# Fitting a helical minibinder to a lipid-transport fold

A hydrophobic site with a charged rim poses two chemical problems: a binder must cover the nonpolar surface without crowding it, and it must accommodate the charges around the edge. The site here, lined with aromatic and aliphatic side chains and bordered by lysines and arginines, belongs to a Paracoccaceae protein annotated as polyketide cyclase / dehydrase and lipid transport. All structures and binding outcomes below are predictions, with no affinity measurements behind them.

Target sequence: MKFSAKQDIEAPLDFVWQEVIDFDHFERMAVRRGAEVERIDHQKRPGAGMGWRLRFAYKGKPRKVLLRISELSPPNALDLDLDSPSVAGGVRLELLSLAPKRTRVLLVAETRPKTIAARLLIQSLRLVKGRTQRKLDGQMGKFAKMIEERWRESAG

Starting 67-residue binder: SLEELLKFLDKKFEEFDRLENEFGDDPSFMVRVFVTFAGLEIFVDDFVDFLEKEAESSGDDEEEEEE

Co-folded model of the target and the binder:
Amino acid sequence: MKFSAKQDIEAPLDFVWQEVIDFDHFERMAVRRGAEVERIDHQKRPGAGMGWRLRFAYKGKPRKVLLRISELSPPNALDLDLDSPSVAGGVRLELLSLAPKRTRVLLVAETRPKTIAARLLIQSLRLVKGRTQRKLDGQMGKFAKMIEERWRESAG
Amino acid sequence: SLEELLKFLDKKFEEFDRLENEFGDDPSFMVRVFVTFAGLEIFVDDFVDFLEKEAESSGDDEEEEEE
Repeated sequence: MKFSAKQDIEAPLDFVWQEVIDFDHFERMAVRRGAEVERIDHQKRPGAGMGWRLRFAYKGKPRKVLLRISELSPPNALDLDLDSPSVAGGVRLELLSLAPKRTRVLLVAETRPKTIAARLLIQSLRLVKGRTQRKLDGQMGKFAKMIEERWRESAG
Repeated sequence: SLEELLKFLDKKFEEFDRLENEFGDDPSFMVRVFVTFAGLEIFVDDFVDFLEKEAESSGDDEEEEEE
């Protein structure tokens, strides 16, 4: 199942990119929220192959998720591979400079079932694909608004 | 039934919104990707329970409806 979204952000490309690739922040937030975070690579610099295995408890059950960078092309593109016991997926984020202080974000997300239950659920989500798309669009809007606020604060 | 499936999906979208709020609207792209994908895995796990309940109902009718 594949989704795409587009969002314009009133901030320079390089500023938006730095917010996207703040992997140290990601690691700290995951640990703060009680997840065990394990790097699956030994890379000192961000790039393809860099990844995280996250383990956490939810509703009394252990859960695990794997995220891996499959491609990193600064300052324009980030591809992620996602894996869990029931689902695999991919996310591609691209940035385009529309103007010195205006950036377009393009997102493509895909999910692939690994189990029969996951396949049936993903097929069932097609019945409400519009609701799912609106949620994705809303998340992109929140991301954009927050970056725009941070840019305004930093630029004075 | 279709109605029960739609109720299940509605309930899970609401639960997913609550899961997102636990991260306090963090703007980090990676955090949002993690929460969304983790939520989907949890969603599948709950769907297994839904499917088991539907299989049990095939031999035993439910008569009550709860909010």

Binder helix 2 lies along the hydrophobic lining, while helix 1 meets the rim. Every edit is in the binder, and each mutant is built on and compared with the current lead, initially the starting design.

## The rim and the flanks of helix 2

The first mutant is L2Y/D46E. L2 grazes target L127, and D46 forms a salt bridge with target K59. The calculation finds little to choose between mutant and lead. Y2 rests more fully on L127 and E46 keeps the bridge, but neither edit is retained.

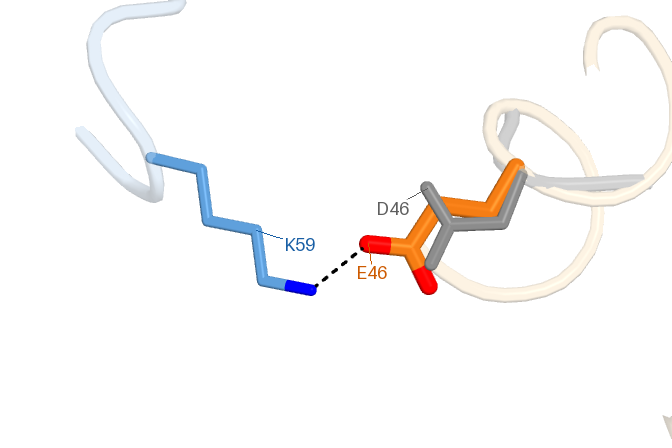
D46E beside target K59, with the old side chain in gray, the new in orange and target residues in blue. In every panel, a dashed line is a polar contact in that particular model; the description keeps to bonds found in a majority of the models.

In D17Y/V44I, D17 starts out paired with target K135, and V44 sits among target S86, A117, A118 and L121. This mutant is predicted to bind more weakly. Y17 loses the salt bridge and only brushes the target, while I44 exchanges A117 for V87. The lost charge pair, the extra bulk at 44 or both could be responsible.

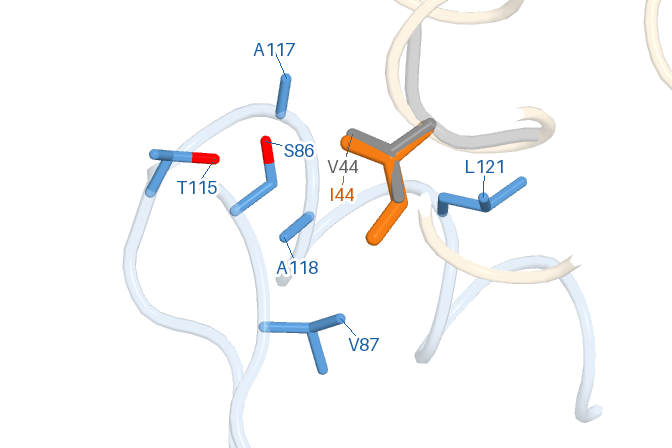
V44I among target S86, V87, A117, A118 and L121.

F34W/V44F enlarges that same valine along with F34, which touches target F26, L54, F56, V65 and L67. The calculation disfavors it. W34 leaves V65 and L67 for target A30, R33 and A35, and F44 reaches target I122 as binder L40 loses its contacts. The larger side chains may disturb the seating of helix 2.

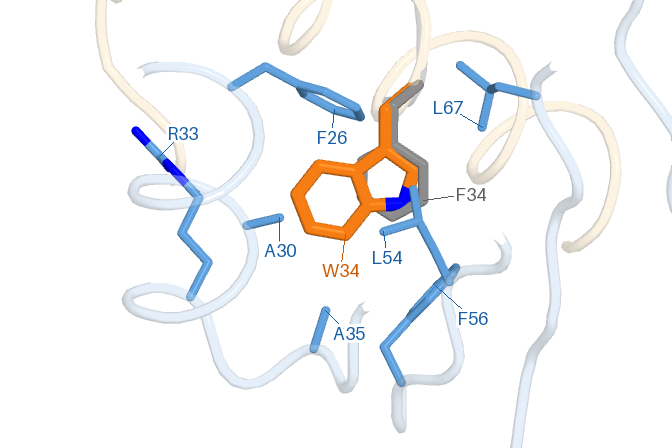
F34W with target F26, A30, R33, L54, F56 and L67.

L6W/D10Q alters L6, which skims target V128, and D10, which bridges to target R131. The score is essentially unchanged. W6 lies against V128, and Q10 hydrogen-bonds to R131, so a neutral partner seems acceptable for this arginine, at least alongside W6.

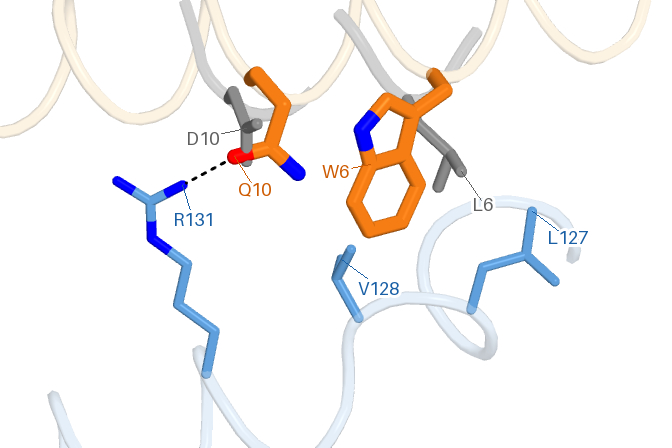
L6W and D10Q near target L127, V128 and R131.

F8H/D45Y replaces F8, in faint contact with target L121, and D45, which pairs with target K61 and R63. Predicted binding stays about level. H8 makes no lasting contact, while Y45 lies against target Y58, K59 and R63. That new packing may offset the lost salt bridges, which include one from binder E15 to K59.

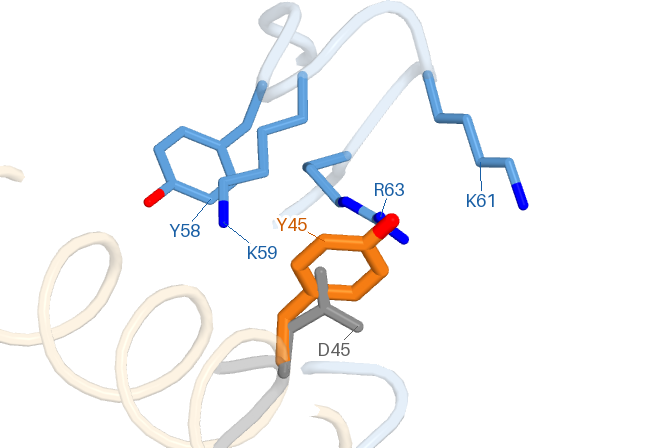
D45Y among target Y58, K59, K61 and R63.

F8I/F13D changes F8 again, together with F13, whose ring touches target L125, V128, R131, T132 and K135. The mutant is inferior by the score. I8 stays clear of the target, and D13 trades the ring's packing for salt bridges to R131 and K135. Since F8 was replaced without net cost in the previous mutant, losing F13 is the likelier cause.

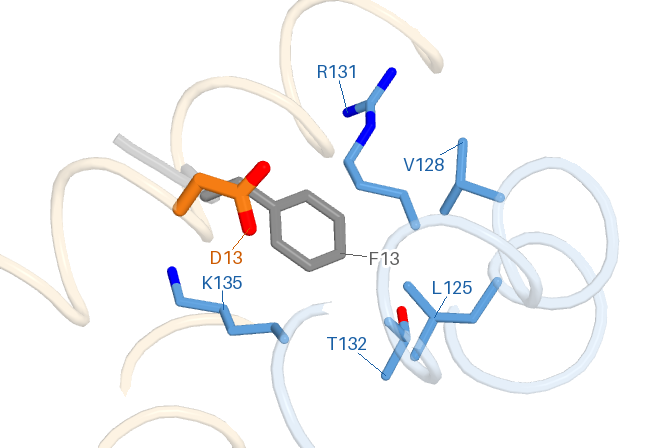
F13D with target L125, V128, R131, T132 and K135.

## The hydrophobic lining and its neighbors

In A38T/L40M, the original A38 touches target F56, and L40 touches target V87 and T111. The calculation treats the pair as neutral. T38 still meets F56 alone, and M40 shifts to target L125, perhaps replacing one nonpolar contact with an equivalent one.

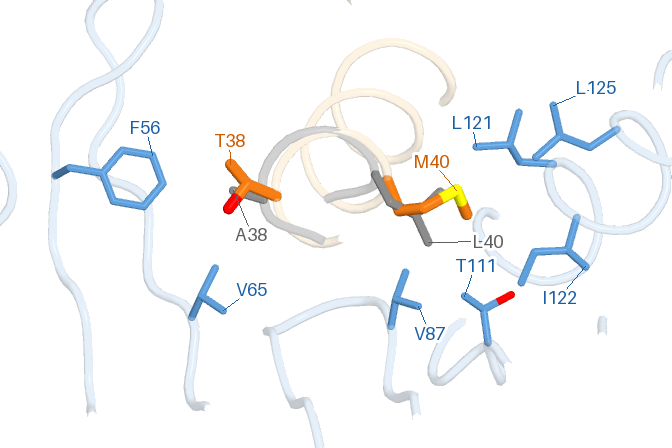
A38T and L40M with target F56, V87, T111 and L125.

A38L/E67N again changes the alanine beside target F56, and also terminal E67, which has no regular target partner. This mutant is predicted to bind more tightly and becomes the current lead, with both edits carried forward. L38 spans target F56, R63 and V65, whereas N67 remains unengaged. Leucine probably fills space that alanine and threonine cannot reach, although the edits are not tested separately. The gain comes despite binder D46 losing its bridge to target K59.

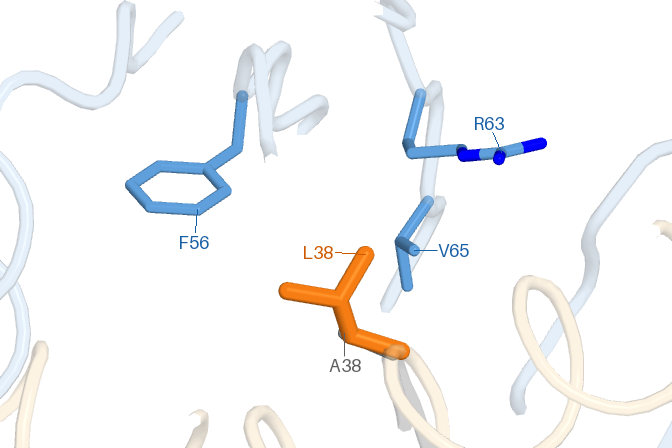
A38L against target F56, R63 and V65.

F13R/L40H replaces F13, now against target V128, R131 and T132, and L40, still against target V87 and T111. It is disfavored by the calculation. R13 puts a positive charge next to R131, and H40 scarcely reaches the leucine's partners. Either could hurt, but setbacks with both charges at 13 suggest that this spot prefers a nonpolar surface.

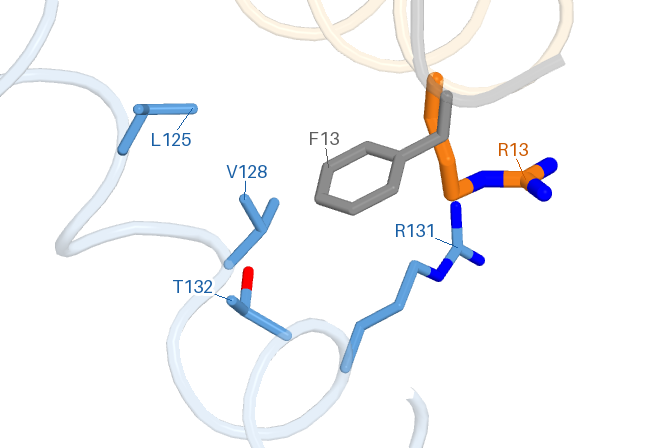
F13R near target L125, V128, R131 and T132.

F29V/I42L edits F29, enclosed by target V20, L78, V91, L93, L107 and F143, and I42, which touches target Y58 and R63. Weaker binding is predicted. V29 no longer reaches L78, V91 or L107, and L42 keeps only Y58. An underfilled pocket at 29 is a plausible reason, though the change at 42 may contribute.

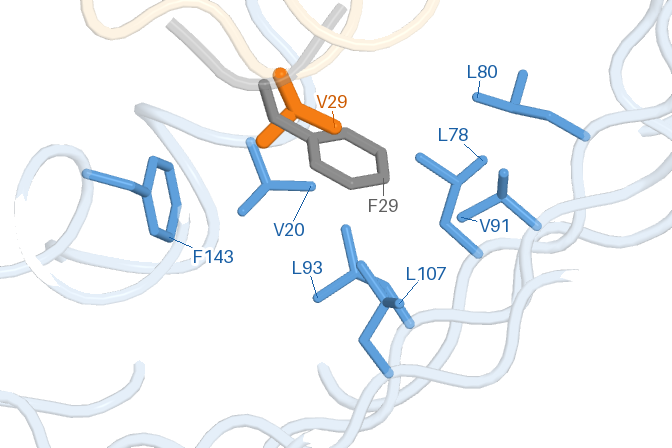
F29V amid target V20, L78, V91, L93, L107 and F143.

V33Y/F47Y puts tyrosines in place of V33, against target L80 and L82, and F47, against target L120 and L121. The mutant is far inferior by the score. Y47 keeps its packing and adds a hydrogen bond to target S124. Y33 extends to target L67 and V91, while binder F29 loses target L78 and binder F37 loses target V65. A bulky, hydroxyl-bearing ring probably crowds this nonpolar recess, so additional contacts need not mean a better fit.

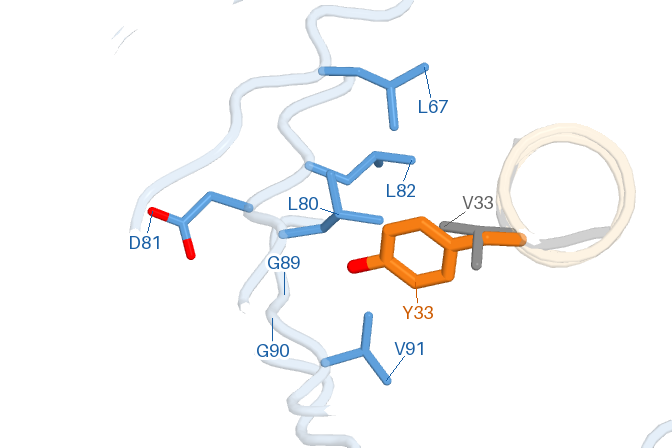
V33Y among target L67, L80, L82 and V91.

## The connecting loop and the helix ends

D25Q/L51V changes loop residue D25, which has no consistent target contact, and L51, which grazes target A117 and L120. The prediction hardly moves. Q25 just reaches target K142 and V51 withdraws, as fits positions that seem peripheral.

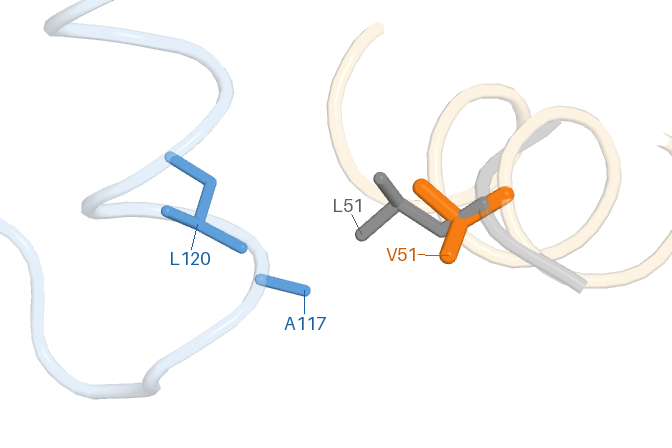
L51V near target A117 and L120.

In L19M/V31H, L19 initially rests on target Y58, and V31 on target F26 and M29. The calculation favors the current lead over this mutant. M19 preserves the Y58 contact, but H31 makes only glancing contact with the valine's partners. The polar imidazole is the likelier liability, being poorly matched to a phenylalanine and a methionine.

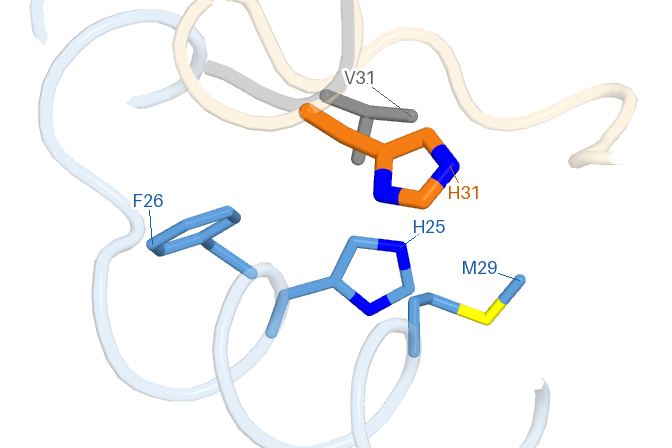
V31H beside target H25, F26 and M29.

E22M/E65L removes two glutamates: E22, now lightly touching target R33 and Y58, and E65, which sits in helix 3 without a stable target partner. The mutant is superior by the score, and both edits pass into the new lead. M22 settles against target F56 and Y58, while L65 remains unengaged. Flexible, nonpolar methionine probably suits these rings better than a carboxylate does, though a contribution from L65 cannot be excluded.

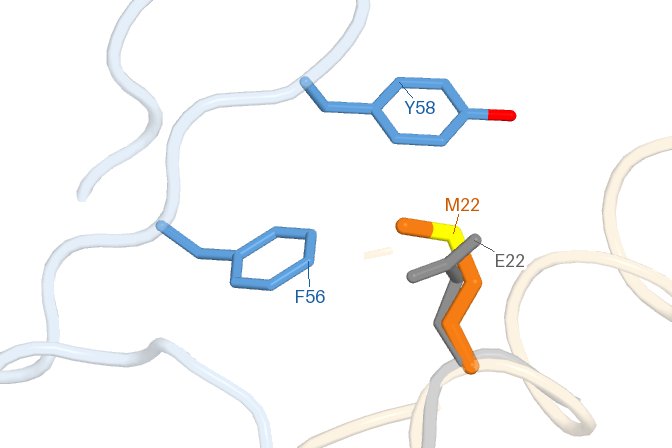
E22M against target F56 and Y58.

P27N/F37A replaces loop residue P27, against target K142 and M146, and F37, which covers target V65, L82, D83, S84, V87 and A88. Predicted binding weakens. N27 barely reaches the target, and A37 retains only V65 and L82. Removing the ring likely leaves a gap, and losing proline may also loosen the loop.

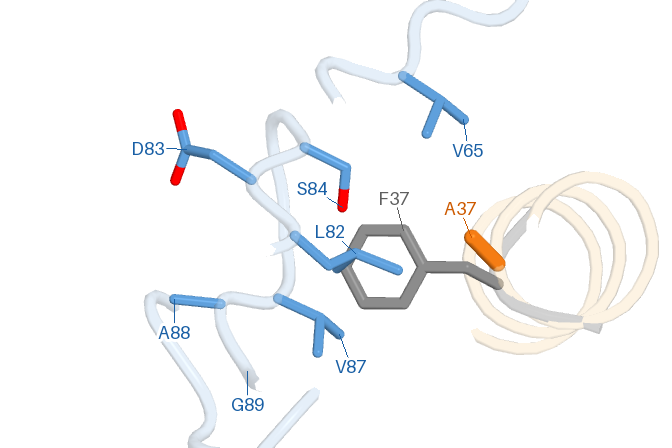
F37A with target V65, L82, D83, S84, V87 and A88.

E41K/F43W reverses the charge of E41, which hydrogen-bonds to target S84 and S86, and enlarges F43, now just brushing target L121. The mutant is about even with the current lead by the score. K41 loses the hydrogen bonds but stays against target S84 and P85, and W43 meets target L125. Either those bonds matter little or the tryptophan compensates.

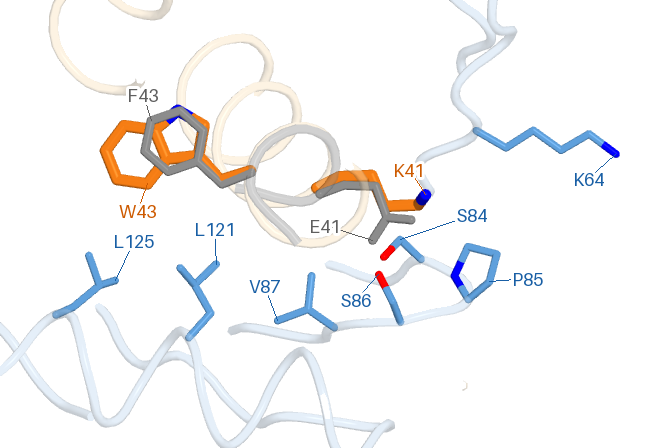
E41K and F43W with target S84, P85, S86, L121 and L125.

S28Y/V44Y changes S28, in slight contact with target H25, F143 and M146, and V44, still among target S86, A117, A118 and L121. The calculation disfavors the pair. Y28 hydrogen-bonds to the backbone of target V20 and D22, and Y44 bonds to target T115 but leaves L121. Meanwhile binder V33 and F34 lose target L80 and L67, respectively. Every enlargement at 44 accompanies a setback, suggesting limited room, though each comes with another edit.

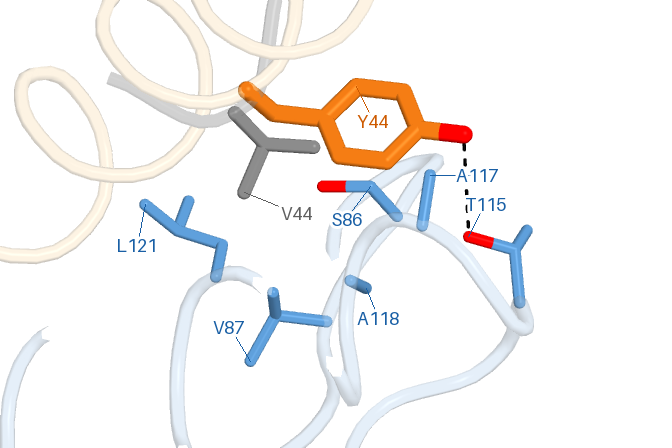
V44Y among target S86, T115, A117, A118 and L121.

## The whole interface

The best design carries E22M/A38L/E65L/E67N. It is far superior to the start by the score, and its interface is predicted with confidence.

Final sequence: SLEELLKFLDKKFEEFDRLENMFGDDPSFMVRVFVTFLGLEIFVDDFVDFLEKEAESSGDDEEELEN

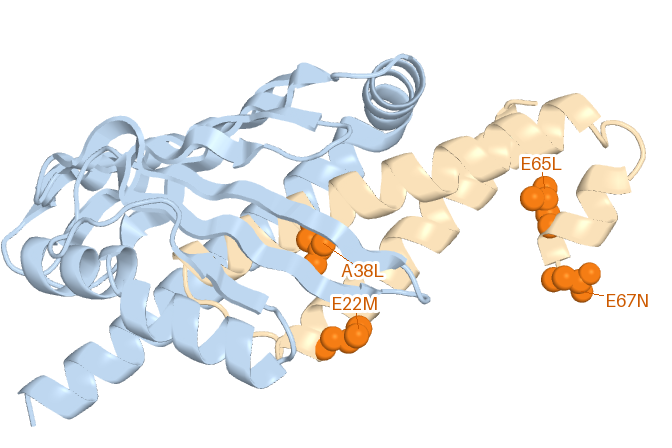
The final complex, with the target in pale blue, the binder in pale orange and side chains that differ from the start as orange spheres.

The predictions favor a nonpolar face on helix 2, sized to each part of the lining, although paired edits make single-position preferences inferences. Binder F29, F34 and F37 supply phenyl rings to the broad hydrophobic patches, while compact V31, V33 and V44 suit the apparently tighter spots. On helix 1, F13 covers the surface around target V128. Both gains involve added nonpolar contact around target F56, from leucine at binder position 38 and methionine at 22.

The rim appears more forgiving: mutants that replace binder D10, E41 or D45 hold their ground, though the bridge from binder D17 to target K135 may be worth keeping. The calculations argue against charge at binder position 13, histidine at 31 or 40, small side chains at 29 or 37, and extra bulk at 34, 44 and especially 33.